# Recognition of an RlpA-like double-psi beta-barrel by a minibinder

The target is an RlpA-like double-psi beta-barrel domain-containing protein from leotiomyceta fungi, possibly one domain of a longer chain.

Target sequence: MLLQNLVLFLAAGLSAALPSQNSIAVRDERTSLAERATHHGIATIYFQGGRPGSCRQTNPDSAMIVALSYILQKNESPGPYCGRKVRIRNTGSDDVNVKGKGNLIFATVADTCPSCDVDHLDLSLAAWNALTDNSPYSVAKIDWVFV

The site combines barrel strands (Thr44, Ile45, Thr112, Asp122), a helical patch (Tyr70, Ile71) and surrounding loops (Phe47, Asn75, Pro114, Tyr137). A 94-residue minibinder lays its second strand along target Ile45 and its first helix against the helical patch.

Starting binder: MEKKKRAFMIEIYVRRRDGYSQYHNMIIAENGSGSKEELLDKILENMVISFAEIFKIGKDEIKVRRDENSLILKYESEGEIYEIEVTVKILEDQ

Here is the predicted structure of the unmutated complex.
């Protein structure tokens, strides 16, 4: 079950703290809400396997890259977010063996994850290791944004 | 005393009739007790739910065939027919 719509109901108590920002959003050629939102999701791991990704580049497992949900990449090659950068924060894990809570990394969208929901990032080995202090393979909770 | 986890590689092959194709994988770790069948069941449920919600199609519009280590899903989205093959491989201990 996806909880993507929950964010829309939580802002009622904080509206007085924000200045008006509406004019900037119009100028950015219909920048999607997904590009500006903070995503709350999970991080997993994938391997490049010597194959070109959906962004038409072959990257080593040492590259700081992610696969982005097919929902955002629209099953296109190259996907519309190819080359975009993301900032990812480790917010913990249900697996006690996963370390690195509080770590912050940057990575580049280089592929498409056909099984990921919109908030899920599938990380290269290098990105996983940086995010989790070289933890064993598992799942980490994350917050992330496009930058 | 550390508890060892088994890692599985889930391989996903996406094929579309217009020639689009993609390979992807994802690593998951389990506390050593899950079978490949149980993992495939969980993956199927998640994929079917996610696709149905996002593409606005009925869950019964996704045709599913299952082998011992793989799933084949067929569905139509935006006028295109997708075939997705999902396989599971055991990785070495971590």
């Amino acid at each position: 079950m996806l909880l993507q719509n929950l964010v829309l109901f939580l802002a009622a108590g904080l509206s007085a703290a924000l200045p008006s920002q509406n004019s900037i959003a119009v100028r950015d050629e219909r920048t999607s809400l997904a590009e500006r939102a903070t995503h709350h999701g999970i991080a997993t791991i994938y391997f490049q396997g010597g194959r070109p990704g959906s962004c038409r580049q072959t990257n080593p497992d040492s590259a700081m890259i992610v696969a982005l949900s097919y929902i955002l990449q629209k099953n296109e090659s190259p996907g519309p977010y190819c080359g975009r950068k993301v900032r990812i924060r480790n917010t913990g894990s249900d697996d006690v063996n996963v370390k690195g809570k509080g770590n912050l990394i940057f990575a580049t969208v280089a592929d498409t994850c056909p099984s990921c929901d919109v908030d899920h990032l599938d990380l290269s080995l290098a990105a996983w290791n940086a995010l989790t202090d070289n933890s064993p393979y598992s799942v980490a909770k994350i917050d992330w944004v496009f930058v | 005393m550390e508890k060892k986890k088994r890692a599985f590689m889930i391989e996903i092959y996406v094929r579309r009739r217009d020639g689009y194709s993609q390979y992807h994988n994802m690593i998951i770790a389990e506390n050593g007790s899950g079978s490949k069948e149980e993992l495939l069941d969980k993956i199927l449920e998640n994929m079917v739910i996610s696709f149905a919600e996002i593409f606005k199609i009925g869950k019964d519009e996704i045709k599913v065939r299952r082998d011992e280590n793989s799933l084949i899903l067929k569905y139509e989205s935006e006028g295109e027919i997708y075939e997705i093959e999902v396989t599971v491989k055991i990785l070495e201990d971590q």

All structures and outcomes here are computed, not measured in an assay. Each design alters the template, the best binder so far, and is compared with it.

## 1. F51Y

F51Y, in the binder's first helix, is predicted to strengthen binding. Phenylalanine packs against target Tyr70. Tyrosine keeps that contact and adds hydrogen bonds to target Asn75 and the backbone of Pro114, while binder Ser50 gains one to target Tyr70. The added hydroxyl probably anchors a ring that already fits. This design becomes the template.

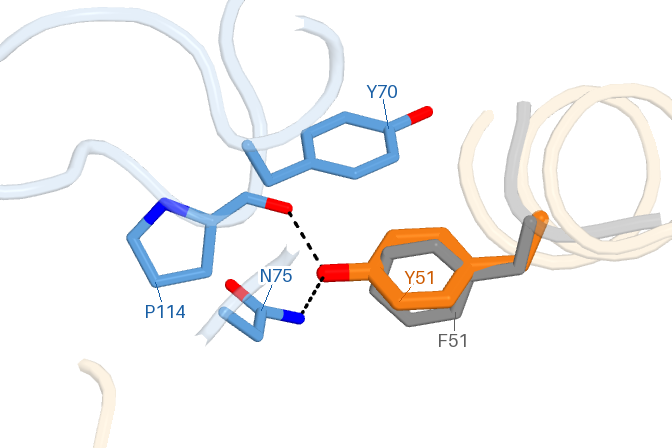
F51Y near target Tyr70, Asn75 and Pro114, with the old binder overlaid on the new pose, the old side chain gray, the new one orange and target residues blue. In every panel, a dashed line is a polar contact in that particular model; only those that persist from model to model count as bonds in the text.

## 2. Y82L

The calculation disfavors Y82L, in the binder's fifth strand. Tyrosine only grazes target Asn75, and leucine makes no lasting target contact. Binder Phe55 also loses its packing against target Tyr70, so the larger ring may help position neighboring interface residues. The template keeps Tyr82.

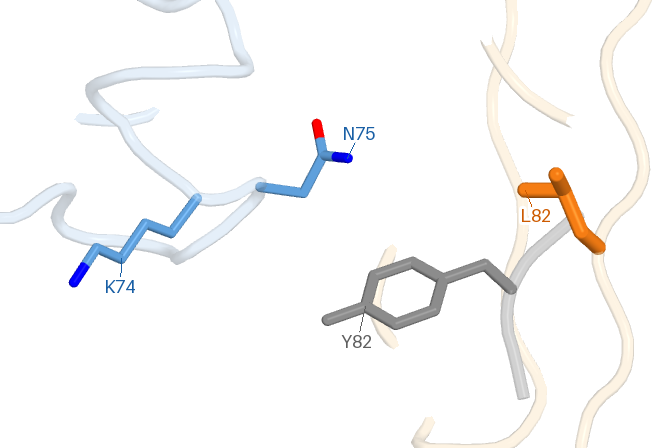
Y82L beside target Lys74 and Asn75.

## 3. M26A

M26A, in the binder's second strand, is predicted to weaken binding sharply. Methionine lies against target His120 and Asp122, whereas alanine merely brushes Thr44, Ile45 and Asp122. Elsewhere the helix contacts rearrange, and binder Glu78 comes near the like-charged target Glu76. A methyl group seems too short to cover this surface, and Met26 stays.

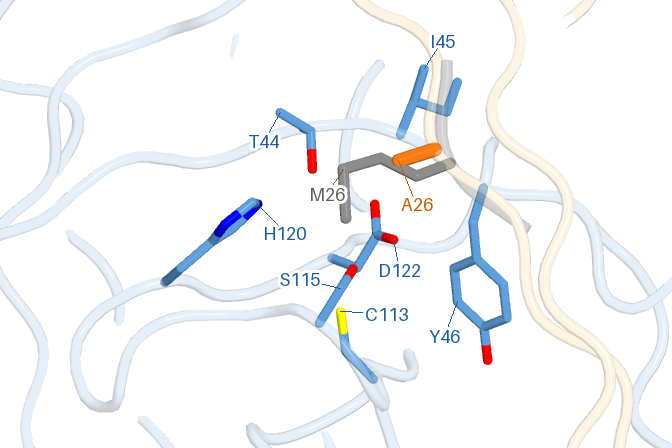
M26A among target Thr44, Ile45, His120 and Asp122.

## 4. Y51I

Y51I, in the binder's helix, is strongly disfavored by the calculation. The template's tyrosine rests on target Tyr70 and hydrogen-bonds to Asn75 and Pro114. With isoleucine the model cannot place the binder with confidence, so the new contacts are unknown. A branched aliphatic group is presumably a poor substitute for a flat ring, and the change is dropped.

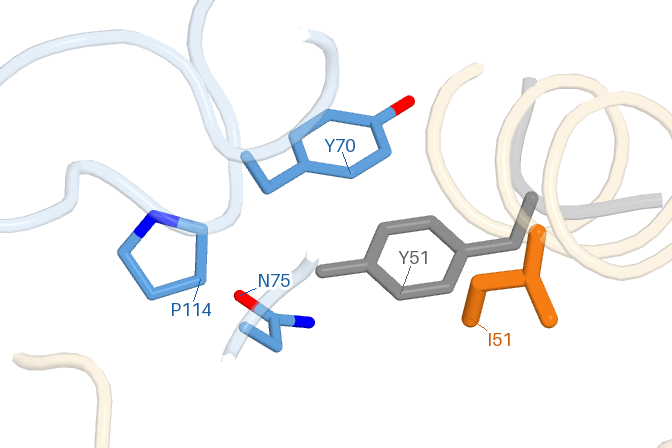
Y51I overlaid on the earlier design's pose, with target Tyr70, Asn75 and Pro114.

## 5. Y51W

Y51W, at the same helix position, brings a large predicted weakening of binding. Tryptophan keeps none of tyrosine's contacts and the pose shifts, separating binder Val14, Gln22 and Ile54 from target Pro114, Ser54 and Tyr70, respectively. Aromatic character alone is apparently insufficient: the indole may be too bulky for a space that accepts a single ring. Tyr51 remains.

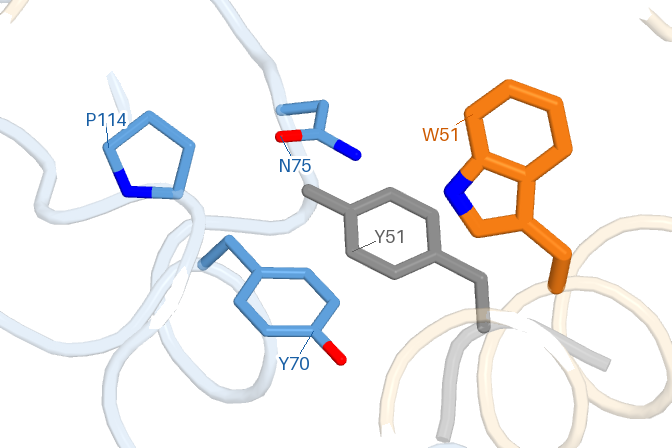
Y51W with target Tyr70, Asn75 and Pro114.

## 6. A7L

The calculation favors A7L, in the binder's first strand. Alanine has no persistent contact with the target, but leucine reaches the ring of target Tyr137. The longer nonpolar side chain probably helps by burying more of this aromatic loop residue. Leu7 joins the template.

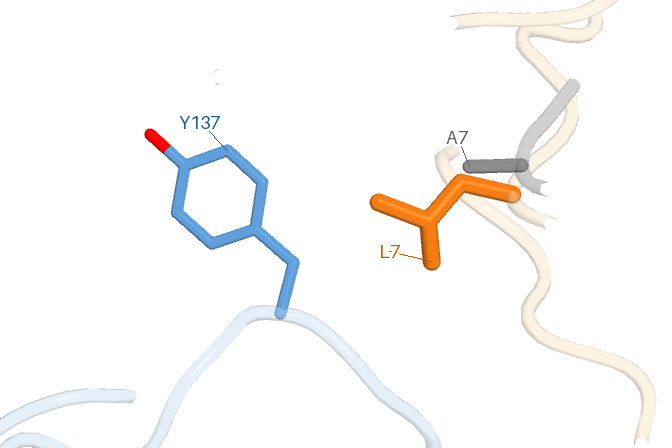
A7L next to target Tyr137.

## 7. N25V and M26E

N25V and M26E, neighbors in the binder's second strand, are together predicted to weaken binding greatly. Asn25 touches target Tyr46 and Phe47 and hydrogen-bonds to the latter's backbone. Valine pairs with Phe47 through its main chain and packs against it, but loses Tyr46.

Met26 covers target Thr44, His120 and Asp122. Glutamate hydrogen-bonds to Thr44, but gives up His120 and puts a negative charge beside Asp122. Repulsion is a plausible cause, although the paired changes prevent assigning blame. Neither is kept.

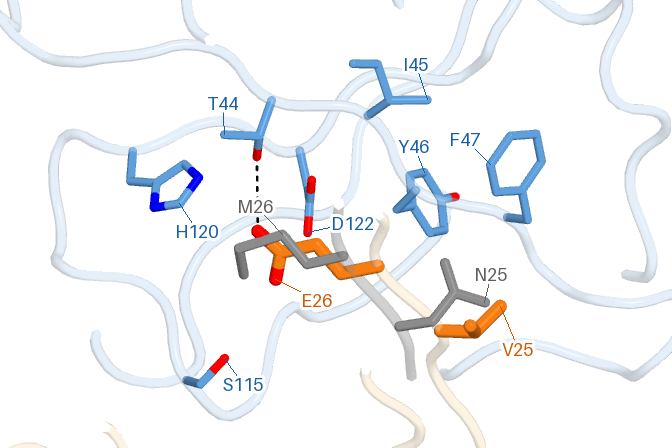
N25V and M26E with target Thr44, Tyr46, Phe47, His120 and Asp122.

## 8. M26Q

M26Q, in the same strand, leaves predicted binding about the same. Glutamine retains methionine's packing on target Thr44 and Asp122, loses His120 and adds a hydrogen bond to Asp122. Set beside the alanine and glutamate designs, this suggests that the position needs a long, uncharged side chain, which may be polar. The template retains Met26.

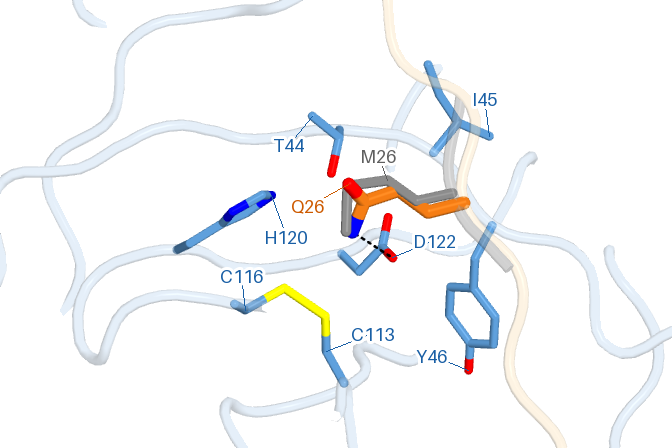
M26Q near target Thr44, His120 and Asp122.

## 9. N25Q

The calculation is essentially indifferent to N25Q, in the binder's second strand. Like valine earlier, glutamine packs on target Phe47 and bonds to it backbone to backbone, while asparagine's contact with target Tyr46 disappears. That contact seems dispensable, perhaps because the main chain still holds Phe47. Asn25 stays.

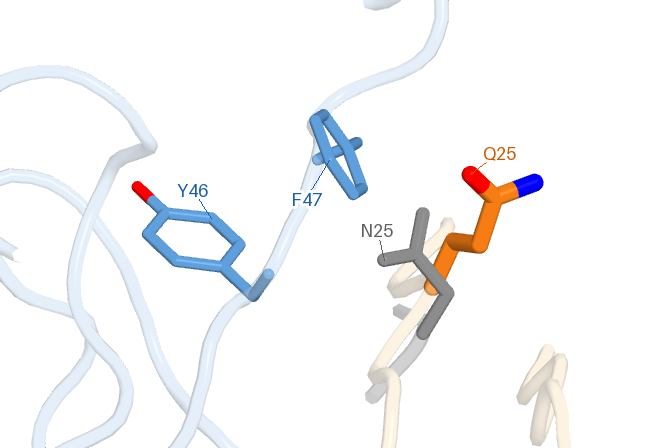
N25Q alongside target Tyr46 and Phe47.

## 10. K56L

K56L, in the loop after the binder's first helix, has little effect on predicted binding. Neither lysine nor leucine engages the target consistently, which probably explains why trading a charge for a hydrophobic group matters so little. The template is unchanged.

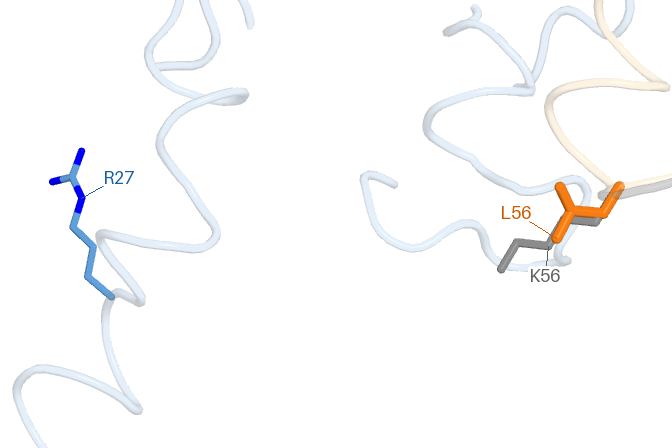
K56L with target Arg27.

## 11. F55E

F55E, at the end of the binder's first helix, is favored by the calculation. Phenylalanine packs against target Tyr70, whereas glutamate accepts a hydrogen bond from it, and binder Ser50 loses its own bond to that residue. A carboxylate may be the better partner for the tyrosine hydroxyl, with binder Tyr51 still supplying ring packing. Glu55 is carried forward.

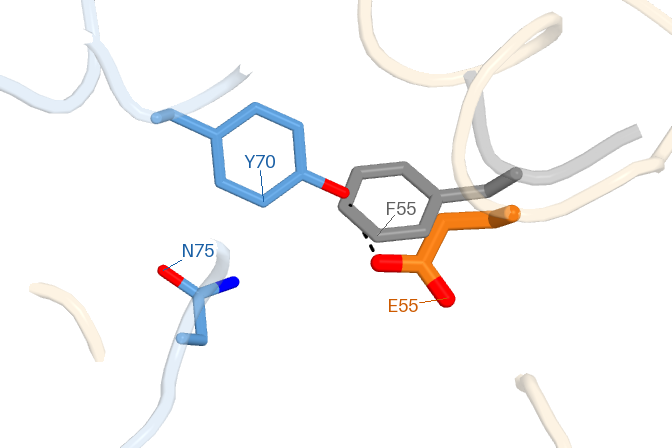
F55E near target Tyr70 and Asn75.

## 12. I27V

With I27V, in the binder's second strand, predicted binding hardly moves. Valine preserves the backbone hydrogen bond to target Ile45 and the packing on Tyr137, but no longer reaches Phe47. New contacts from binder Gln22 to target Ser54 and binder Ile28 to target Thr44 may compensate. The template keeps Ile27.

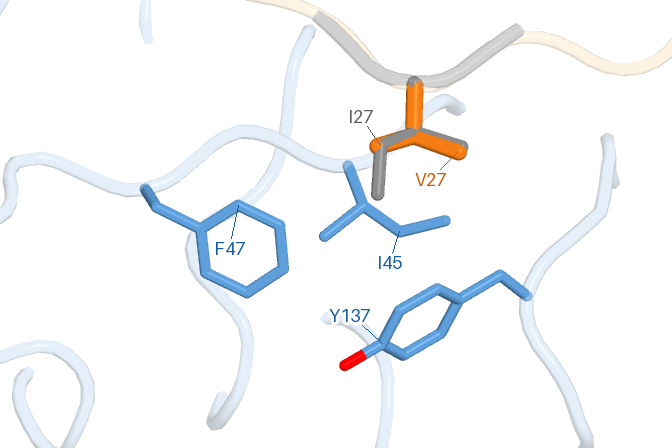
I27V among target Ile45, Phe47 and Tyr137.

## 13. Y20W and A29R

Y20W and A29R, at opposite ends of the binder's second strand, are jointly predicted to strengthen binding. Tyr20 rests on target Ser77, and the broader tryptophan covers Asn75 as well. Ala29 touches target Ser138; arginine keeps this contact and adds a salt bridge to Asp95 and a hydrogen bond to the Tyr137 backbone.

Binder His24 also gains packing on target Thr112, and binder Ile28 on target Thr44 and Val139. Wider coverage and charge pairing could both contribute, but neither change is tested alone. Both enter the template.

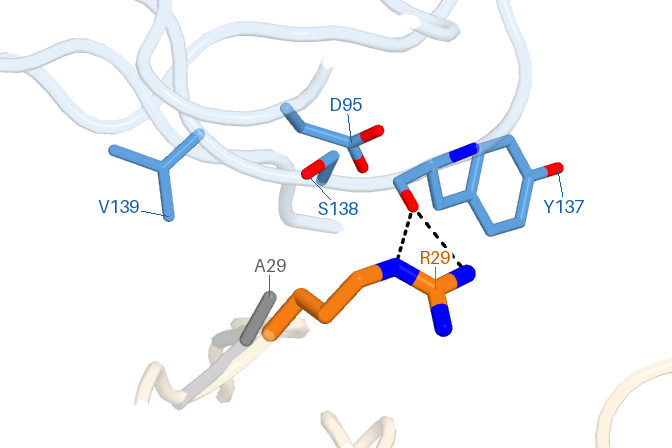
A29R with target Asp95, Tyr137, Ser138 and Val139.

## 14. Y51Q

The calculation strongly disfavors Y51Q, in the binder's helix. Tyrosine in this template packs on target Tyr70 and hydrogen-bonds to the Pro114 backbone, while glutamine holds no stable contact. The pose moves, and binder Ile54 leaves target Tyr70 and Ile71. A flexible hydrogen-bonding group apparently cannot replace a ring of the proper size, so Tyr51 is retained.

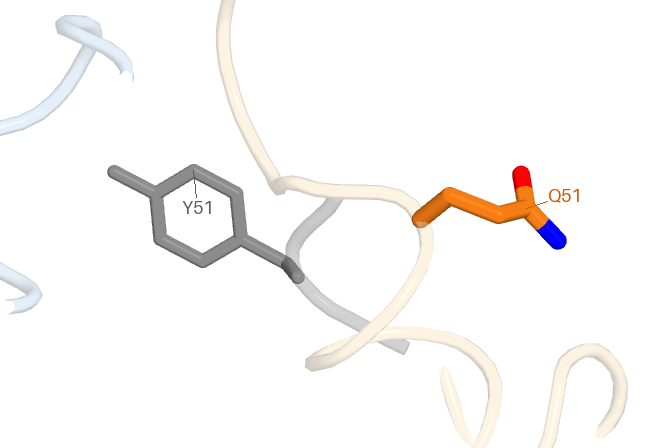
Y51Q with the old binder overlaid on the new pose and no target residue close enough to draw.

## 15. Y23S and S50G

Y23S in the binder's second strand and S50G in its helix are together predicted to weaken binding. Serine at position 23 replaces tyrosine's packing on target Arg51 with a hydrogen bond. Glycine loses Ser50's contact with target Ile71 and only skims Tyr70. Binder Glu55 also loses its bond to target Tyr70, and binder His24 its packing on target Thr112.

Both changes remove side-chain bulk, and glycine may loosen the helix, but their effects cannot be separated. Neither is adopted.

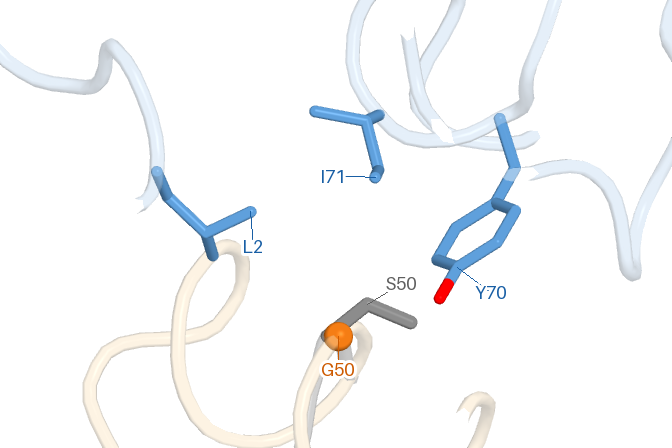
S50G near target Tyr70 and Ile71.

## What the target wants from a binder

The best binder is design 13, which carries A7L, Y20W, A29R, F51Y and F55E. The calculation favors it over the start by a wide margin and models its interface with confidence.

Final binder: MEKKKRLFMIEIYVRRRDGWSQYHNMIIRENGSGSKEELLDKILENMVISYAEIEKIGKDEIKVRRDENSLILKYESEGEIYEIEVTVKILEDQ

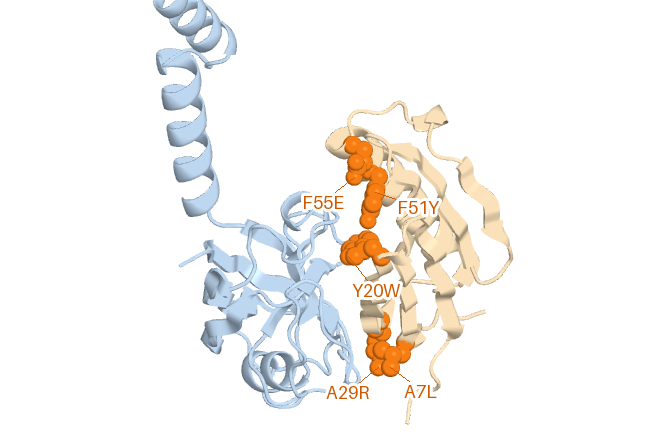
The final complex, with the target pale blue, the binder pale orange and side chains that differ from the start as orange spheres.

The predictions favor a binder that pairs a strand with the target's backbone at Ile45 and Phe47. On that strand, position 26 needs a long, neutral side chain over target Asp122, with methionine and glutamine both serving. Position 25 accepts asparagine or glutamine, and position 27 isoleucine or valine. Binder His24 hydrogen-bonds to target Thr112 and Asp122 and looks central, although it is never varied.

On the binder's helix, the predictions favor tyrosine at 51, packed on target Tyr70 and bonded to the Pro114 backbone, and glutamate at 55 as a polar partner for Tyr70. Around the rim they favor binder Leu7 against target Tyr137, Tyr82 over leucine near target Asn75, and, as a pair, Trp20 and Arg29, the latter facing target Asp95.

The calculation argues most strongly against isoleucine, tryptophan or glutamine at binder position 51 and alanine at 26. With less certainty, because the changes come in pairs, it also discourages an acid beside target Asp122 and trimming binder Tyr23 and Ser50.